Q: The target is a RecQ-1-like helix-turn-helix domain-containing protein from Bacteroidota.

Target sequence: MVVKSVANKSLLKVFIIQSIDRKMDLEDIANAKNLDMAELISEIEAIVNSGTKLNIGYYIQNTIEEDKVDEIFDYFKEEAKTESIEEAMDYLGEEDFTEEEIRLIRIQFISEIGN

Starting minibinder: NPEEAGLTRKERFFLKRLRFAKFLSEKLGREAIYDKKINKYRYADGDEIPREISIELYKLFKAQ

Folding the sequences together gives this model.
């Protein structure tokens, strides 16, 4: 039971890493594993927070306007005191920025800054 | 910039968005707007602006 569950989680992480390396659309990755986008983003966050660098810039570039990318990236670079999404949404304004956009940029920021 | 004196960060972002829409309009020769419903810049008549074009024009906009 526990060993099988660990193996399944490891196989999911491998699939996600390989799919991102192939620049696969994140929606297609989520669909392939029967995840919604929030669940996929959580898995990607876990991979990046464990120290694996992932480049999702191709997806960000295709889905988020550059003025928003700059604003969110500058927030994490210059203003953020923590990695909290709630603090980021309060600072940036929920009327113009979604949680999903902020989480995606945070993933890229952490991967680019590196641990 | 005197127009930005006393503005909040959110107000400055809104103005930047308006200025970039104007910049797009001037460079592309067609009216461009930010459509909040789809979270994208597009032509006012509904046509899409190719992502590659808006990315390159944003780089030029920032360099000013």

A: Every structure and outcome here comes from computational prediction, not from measurement.

Q: The first mutant swaps the binder's Tyr58 to Pro. What happens?

A: Predicted binding is weaker, so the starting design remains the reference. From the second helix, Tyr58 lies against the target's Glu66, Asp67 and Asp70, hydrogen bonding to Asp70. The mutant cannot be placed reliably on the target. Proline removes the ring and hydroxyl, and may also distort the helix.

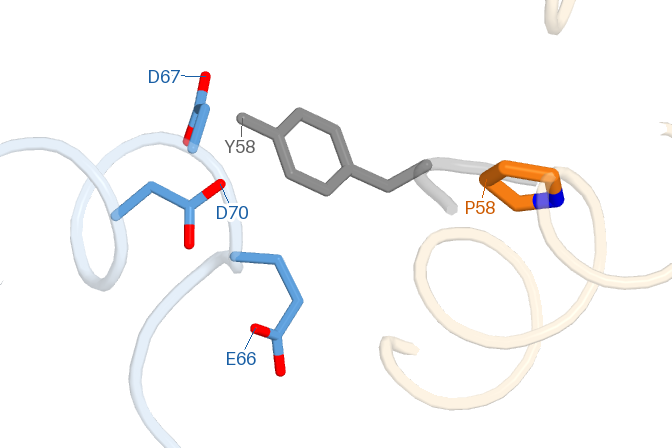
Tyr58 to Pro, overlaid on the earlier pose near Glu66, Asp67 and Asp70, with the old side chain gray, the new one orange and target residues blue. Dashes in these pictures mark polar contacts in a single prediction; some don't hold up in repeat predictions, and the text doesn't count them.

Q: What about Arg17 to Ser, in the binder's first helix?

A: This is expected to be a weaker binder. Arg17 forms salt bridges with the target's Asp67 and Asp96, and with serine the binding pose becomes uncertain. A short, neutral side chain probably cannot serve these acidic groups.

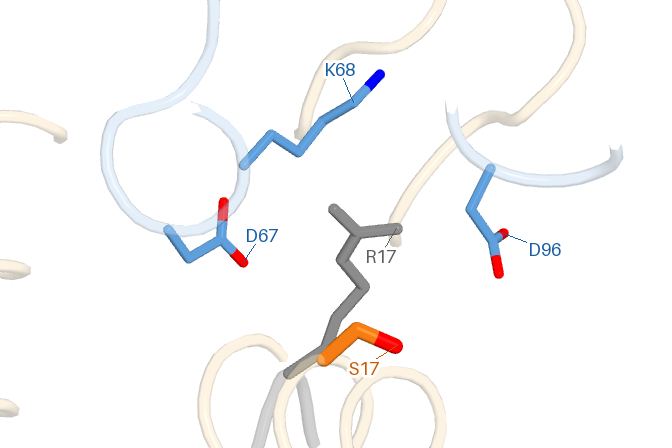
Arg17 to Ser, with the target's Asp67, Lys68 and Asp96.

Q: And Arg9 to Trp, earlier in that helix?

A: The swap weakens predicted binding. Arg9 pairs with the target's Glu71 and rests against its Tyr91, whereas the mutant finds no dependable pose. Tryptophan offers plenty of surface, but presumably cannot make up for the missing charge.

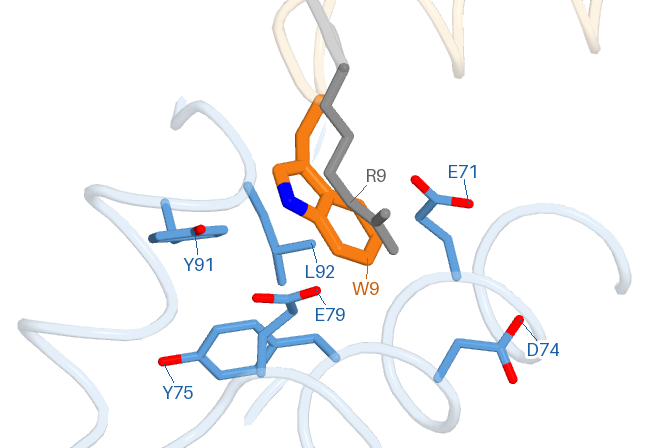
Arg9 to Trp, with target residues including Glu71, Glu79 and Tyr91.

Q: How does Phe14 to Arg fare, also in the first helix?

A: Predicted binding is stronger, and this mutant becomes the reference. Phe14 has no lasting contact with the target, while arginine forms salt bridges with Glu95 and Asp96 in a target loop, the likely source of the gain. Other contacts shift: the binder's Tyr34 gains a hydrogen bond to the target's Lys68, while the binder's Arg17 and Lys36 lose their bridges to Asp67 and Asp96, respectively.

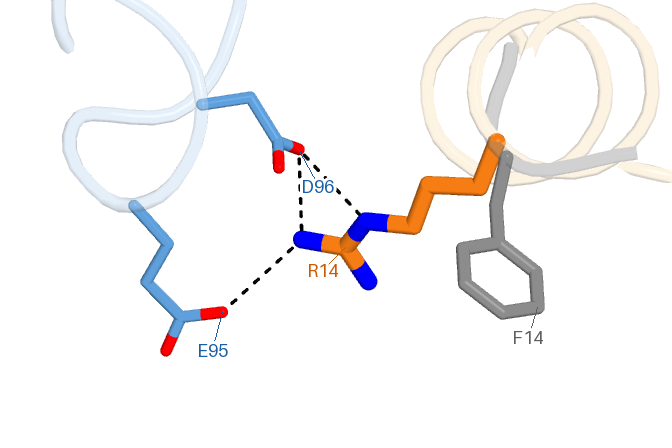
Phe14 to Arg, with the target's Glu95 and Asp96.

Q: What does Ala5 to Glu do, in a binder loop?

A: Predicted binding is essentially unchanged, and the reference keeps alanine. Neither side chain engages the target consistently, so the added charge seems too remote to matter.

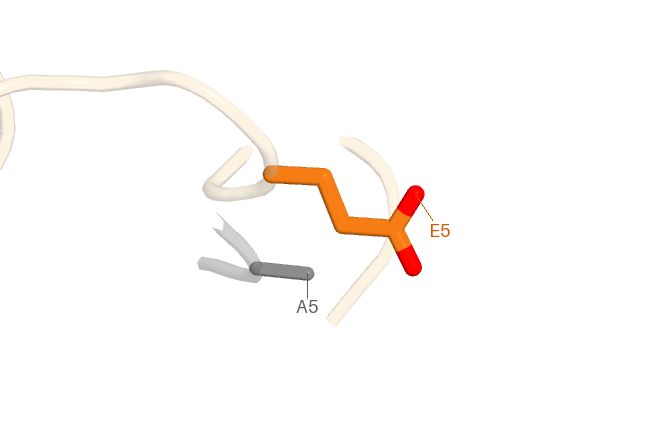
Ala5 to Glu, with no target residue close enough to draw.

Q: What follows from Asn39 to Gly, in the binder's second strand?

A: The mutant is expected to be a stronger binder and takes over as the reference. Asn39 only grazes the target's Glu65, Lys68, Thr98 and Glu101, and glycine still grazes Glu65 and Lys68. These contacts don't explain the gain. Removing the side chain may relieve crowding or let the backbone settle more easily.

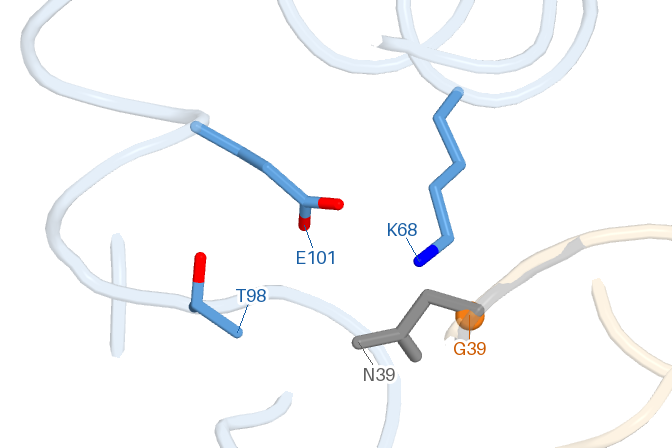
Asn39 to Gly, with the target's Lys68, Thr98 and Glu101.

Q: And Lys10 to Arg, in the first helix?

A: There is no real change in predicted binding, so lysine stays. Both residues lie against the target's Leu92 and Gly93 and hydrogen bond to the backbone of its Asp90. Arginine also reaches the backbone of Tyr91, to no evident benefit. Either long, positive side chain appears to serve.

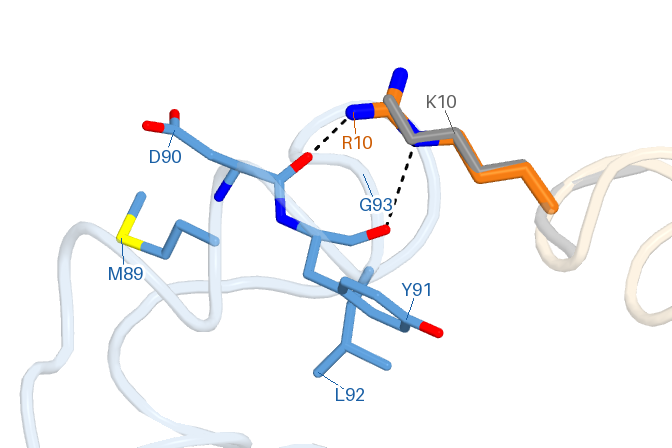
Lys10 to Arg, with the target's Met89 through Gly93.

Q: How about Phe20 to Trp, further along that helix?

A: Predicted binding is stronger, making this the new reference. Phe20 makes no persistent contact, and tryptophan merely brushes the target's Asp67. Meanwhile, the binder's Gly39 gains a backbone hydrogen bond to the target's Lys68, and its Arg14 no longer presses against Asp96, though their salt bridge survives. The larger ring may help indirectly, by adjusting how the binder sits.

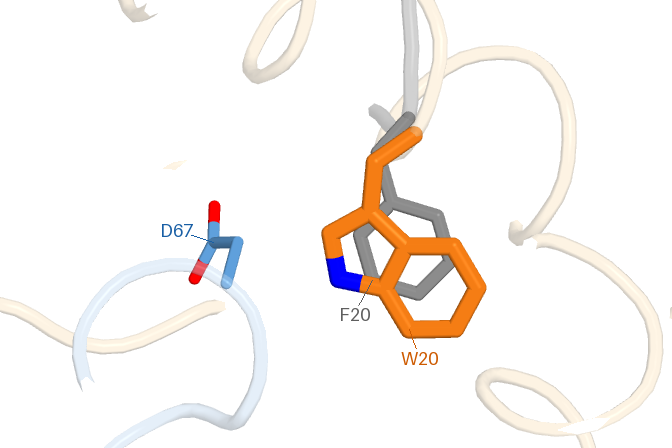
Phe20 to Trp, with the target's Asp67.

Q: What happens with Tyr41 to Phe, in the second strand?

A: This is expected to be a weaker binder, so the reference stands. Phenylalanine keeps the backbone hydrogen bond to the target's Glu65 and still lies against Glu65 and Asp67, but lacks the hydroxyl that bonds to Asp67. The binder's Arg17 also switches from Asp96 to Asp67, and its Gly39 loses the bond to Lys68. The hydroxyl likely helps hold this region in place.

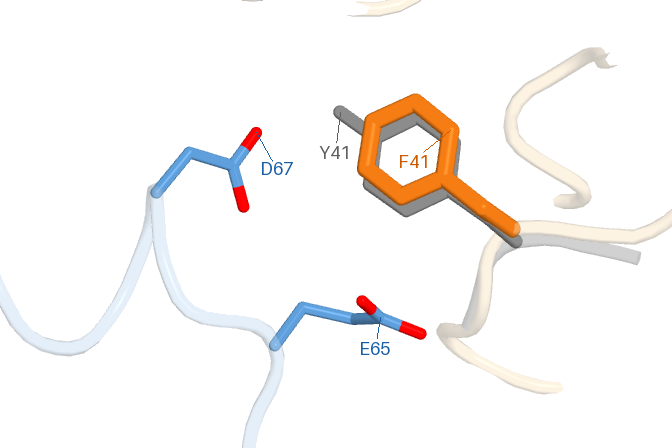
Tyr41 to Phe, with the target's Glu65 and Asp67.

Q: And Phe13 to Arg, in the first helix?

A: Predicted binding is much weaker. Phe13 nestles among the target's Asp67, Lys68, Glu71 and Phe97. Arginine leaves Asp67 and Lys68 and forms salt bridges with Glu71 and Asp96, while the binder's Arg9 loses its bridges to Glu71 and Glu79, and its Arg14 the one to Glu95. The new charge seems to disrupt its neighbors at a site better suited to a nonpolar residue.

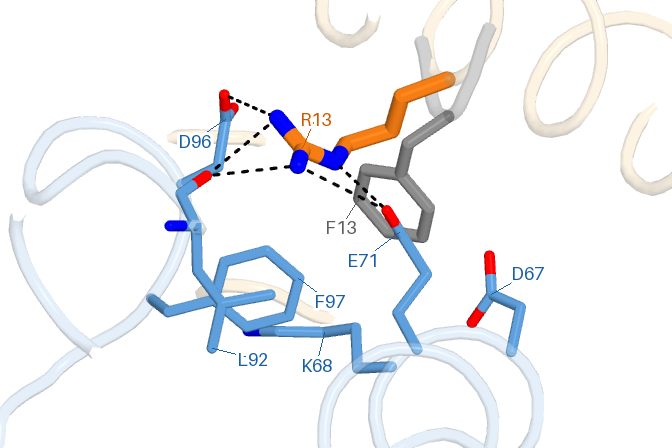
Phe13 to Arg, with target residues including Glu71, Asp96 and Phe97.

Q: What of Tyr34 to Phe, in the binder's first strand?

A: The prediction is for weaker binding. Tyr34 rests against the target's Lys68 and hydrogen bonds to it, whereas phenylalanine hardly reaches it. The hydroxyl probably secures that contact.

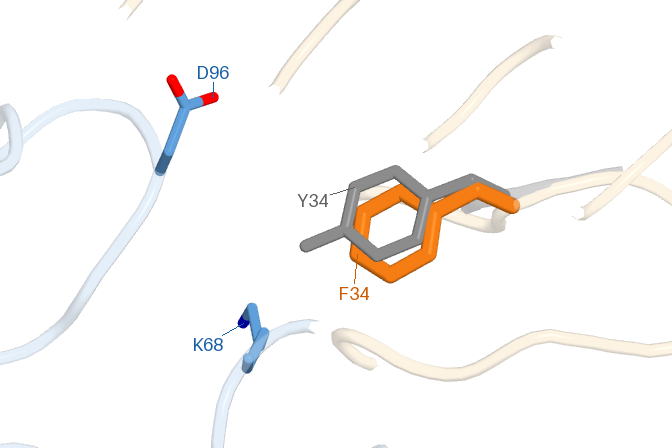
Tyr34 to Phe, with the target's Lys68 and Asp96.

Q: How does Phe13 to Met compare with the reference?

A: Predicted binding is about the same, and phenylalanine is retained. Methionine keeps contact with the target's Glu71 and Phe97, trading Asp67 and Lys68 for Asp96, and the binder's Lys10 gains a salt bridge to Glu95. Set beside the arginine mutant, this suggests that nonpolar bulk matters here more than an aromatic ring.

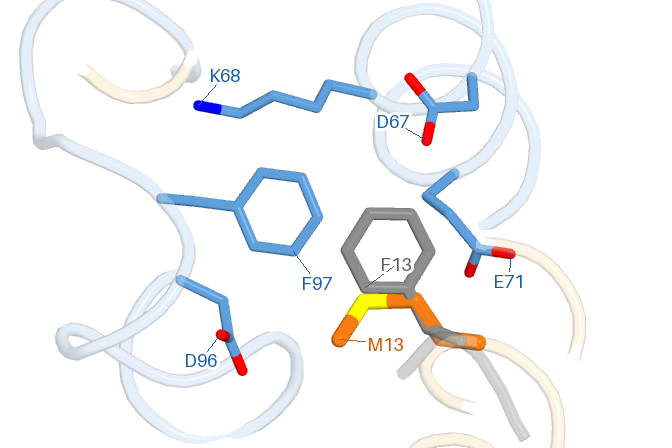
Phe13 to Met, with the target's Asp67, Lys68, Glu71, Asp96 and Phe97.

Q: What does Tyr58 to Ser do?

A: It gives weaker predicted binding. Serine still touches the target's Glu66 but loses Asp67 and Asp70, including the hydrogen bond. The binder's Lys62 gains a bridge to Glu66, while its Arg51 loses one there and its Arg9 releases Glu79. As with proline, tyrosine's reach and broad surface appear to be missed.

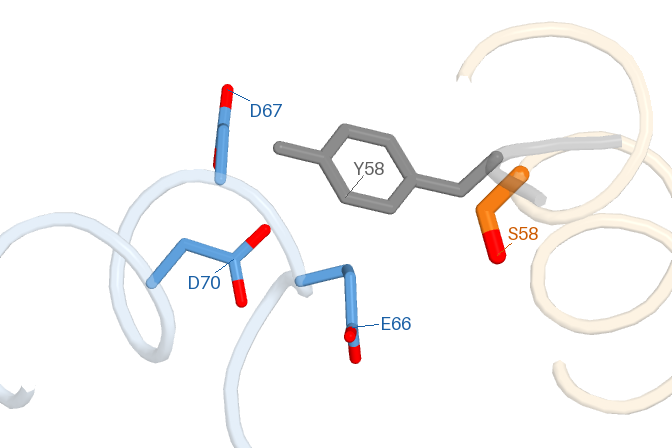
Tyr58 to Ser, with the target's Glu66, Asp67 and Asp70.

Q: And the binder's Trp20 to Arg?

A: This mutant is expected to be a weaker binder. Where tryptophan only skims the target's Asp67, arginine forms salt bridges with Glu65, Glu66 and Asp67. However, the binder's Tyr34 stops resting against the target's Lys68, and its Gly39 loses the bond to that lysine. The new pairings may come at the cost of the fit around Lys68.

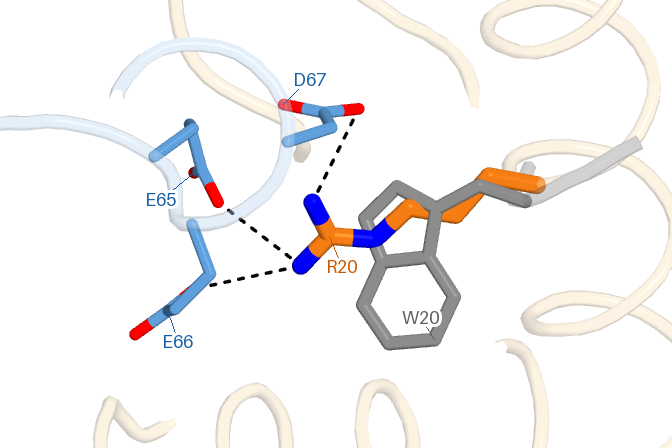
Trp20 to Arg, with the target's Glu65, Glu66 and Asp67.

Q: How does Lys40 to Ser fare, in the second strand?

A: Predicted binding is weaker. Lys40 lies against the target's Glu65, and serine keeps that contact and even adds a hydrogen bond, so the contacts don't account for the result. Losing a positive charge near an acidic surface is one possible cause.

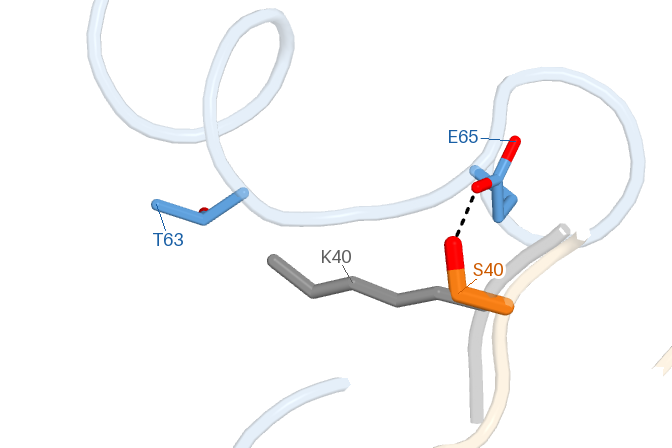
Lys40 to Ser, with the target's Thr63 and Glu65.

Q: What about its neighbor, Gly39 to His?

A: A weaker binder is expected. Histidine leans on the target's Thr98, but the backbone hydrogen bond to Lys68 disappears, and the binder's Lys40 comes away from Glu65. Since glycine also does better than asparagine, this position seems to have little room for a side chain.

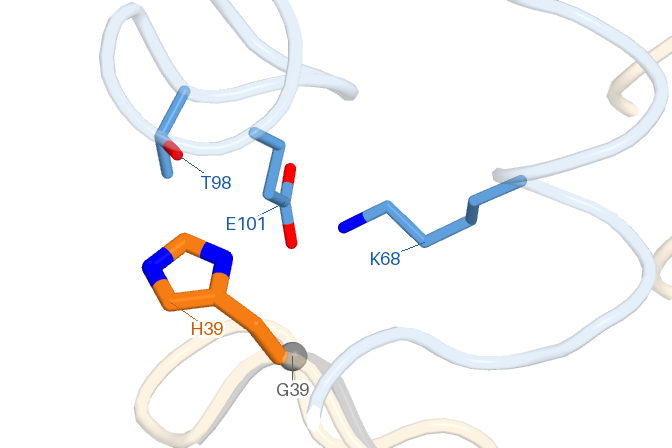
Gly39 to His, with the target's Lys68, Thr98 and Glu101.

Q: And the binder's Arg17 to Tyr?

A: Predicted binding is far weaker. The salt bridge to the target's Asp96 goes, and tyrosine finds no regular partner. The binder's Arg14, Gly39 and Lys40 also lose contacts with Glu95, Lys68 and Glu65, respectively. With both a small and a large neutral replacement faring worse, the positive charge looks important.

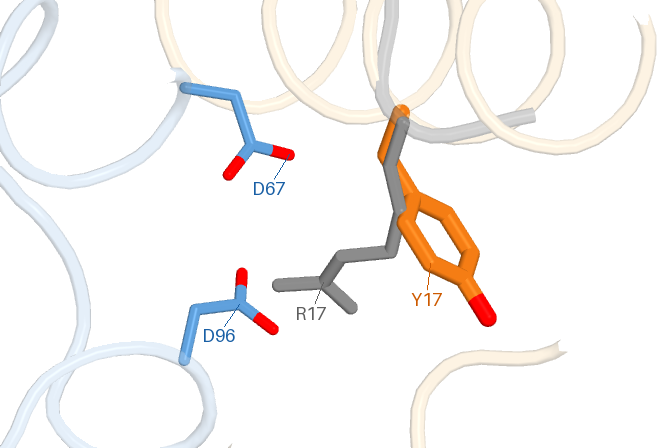
Arg17 to Tyr, with the target's Asp67 and Asp96.

Q: What comes of Arg51 to Asn, in the second helix?

A: The swap makes predicted binding weaker. Arg51 hydrogen bonds to the backbone of the target's Gln61 and Ile64 and forms salt bridges with Glu65 and Glu66. Asparagine only brushes Gln61 and Asn62, and contacts with Lys68 loosen too. It probably lacks both the length and the charge for this job.

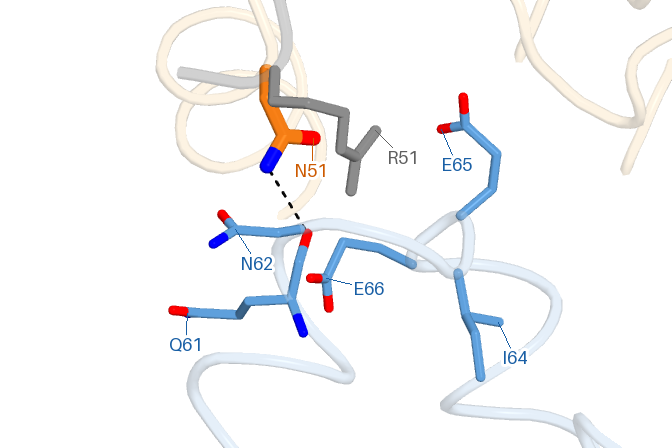
Arg51 to Asn, with the target's Gln61, Asn62, Ile64, Glu65 and Glu66.

Q: And the binder's Tyr41 to Arg?

A: This is expected to be a much weaker binder. Arginine keeps the backbone bond to the target's Glu65 and forms salt bridges with Glu65 and Asp67, but does not rest against Asp67 as the ring does. As with phenylalanine, the binder's Arg17 moves from Asp96 to Asp67 and contacts with Lys68 are lost. Tyrosine's ring and hydroxyl together seem to maintain an arrangement that neither substitute preserves.

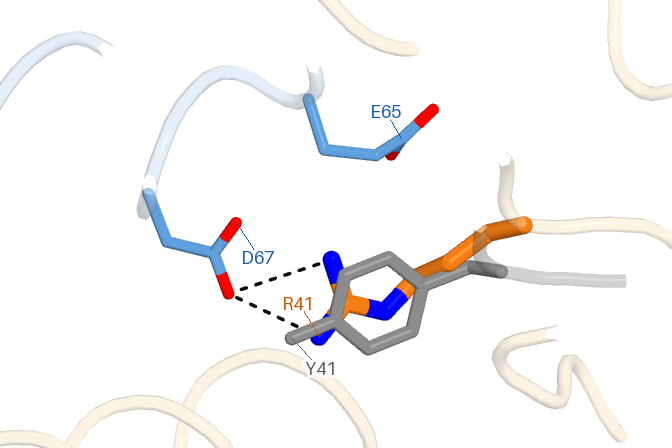
Tyr41 to Arg, with the target's Glu65 and Asp67.

Q: Which design is best overall?

A: The reference carrying Phe14 to Arg, Asn39 to Gly and Phe20 to Trp. Its predicted binding is far stronger than the starting design's, and its interface is modelled with confidence.

Final sequence: NPEEAGLTRKERFRLKRLRWAKFLSEKLGREAIYDKKIGKYRYADGDEIPREISIELYKLFKAQ

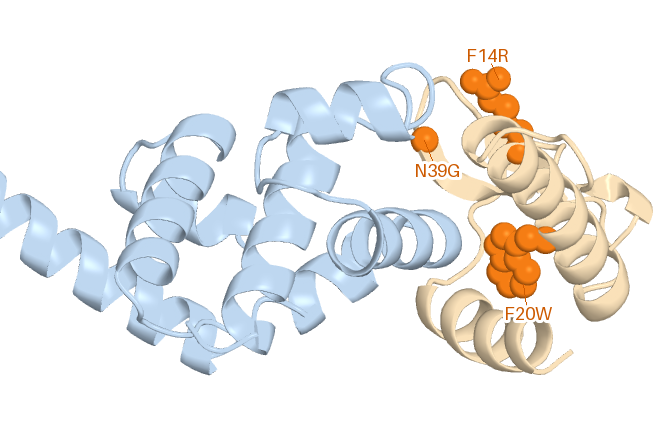
The final complex, with the target pale blue, the binder pale orange and side chains that differ from the start as orange spheres.

Q: What does this target want from a binder?

A: The predictions favor long, positive side chains at particular places on its acidic surface. The binder's Arg9 meets the target's Glu71 and Glu79, Arg14 meets Glu95 and Asp96, Arg17 meets Asp96, and Arg51 meets Glu65 and Glu66. Lysine is preferred to serine at binder position 40, and lysine or arginine suits position 10.

They also favor tyrosine at binder positions 34, 41 and 58, combining surface contact with hydrogen bonds to the target's Lys68, Asp67 and Asp70, respectively. Binder position 13 does best with a nonpolar residue, phenylalanine or methionine, against the target's Phe97. Glycine at 39 and tryptophan at 20 accompany the backbone bond to the target's Lys68.

The predictions argue against neutralizing the interface arginines, stripping the hydroxyl from Tyr34 or Tyr41, shrinking Tyr58 or adding bulk at 39. They also discourage adding positive charge indiscriminately: arginine at binder positions 13, 20 or 41 makes new salt bridges, yet each time other contacts are lost and predicted binding is weaker.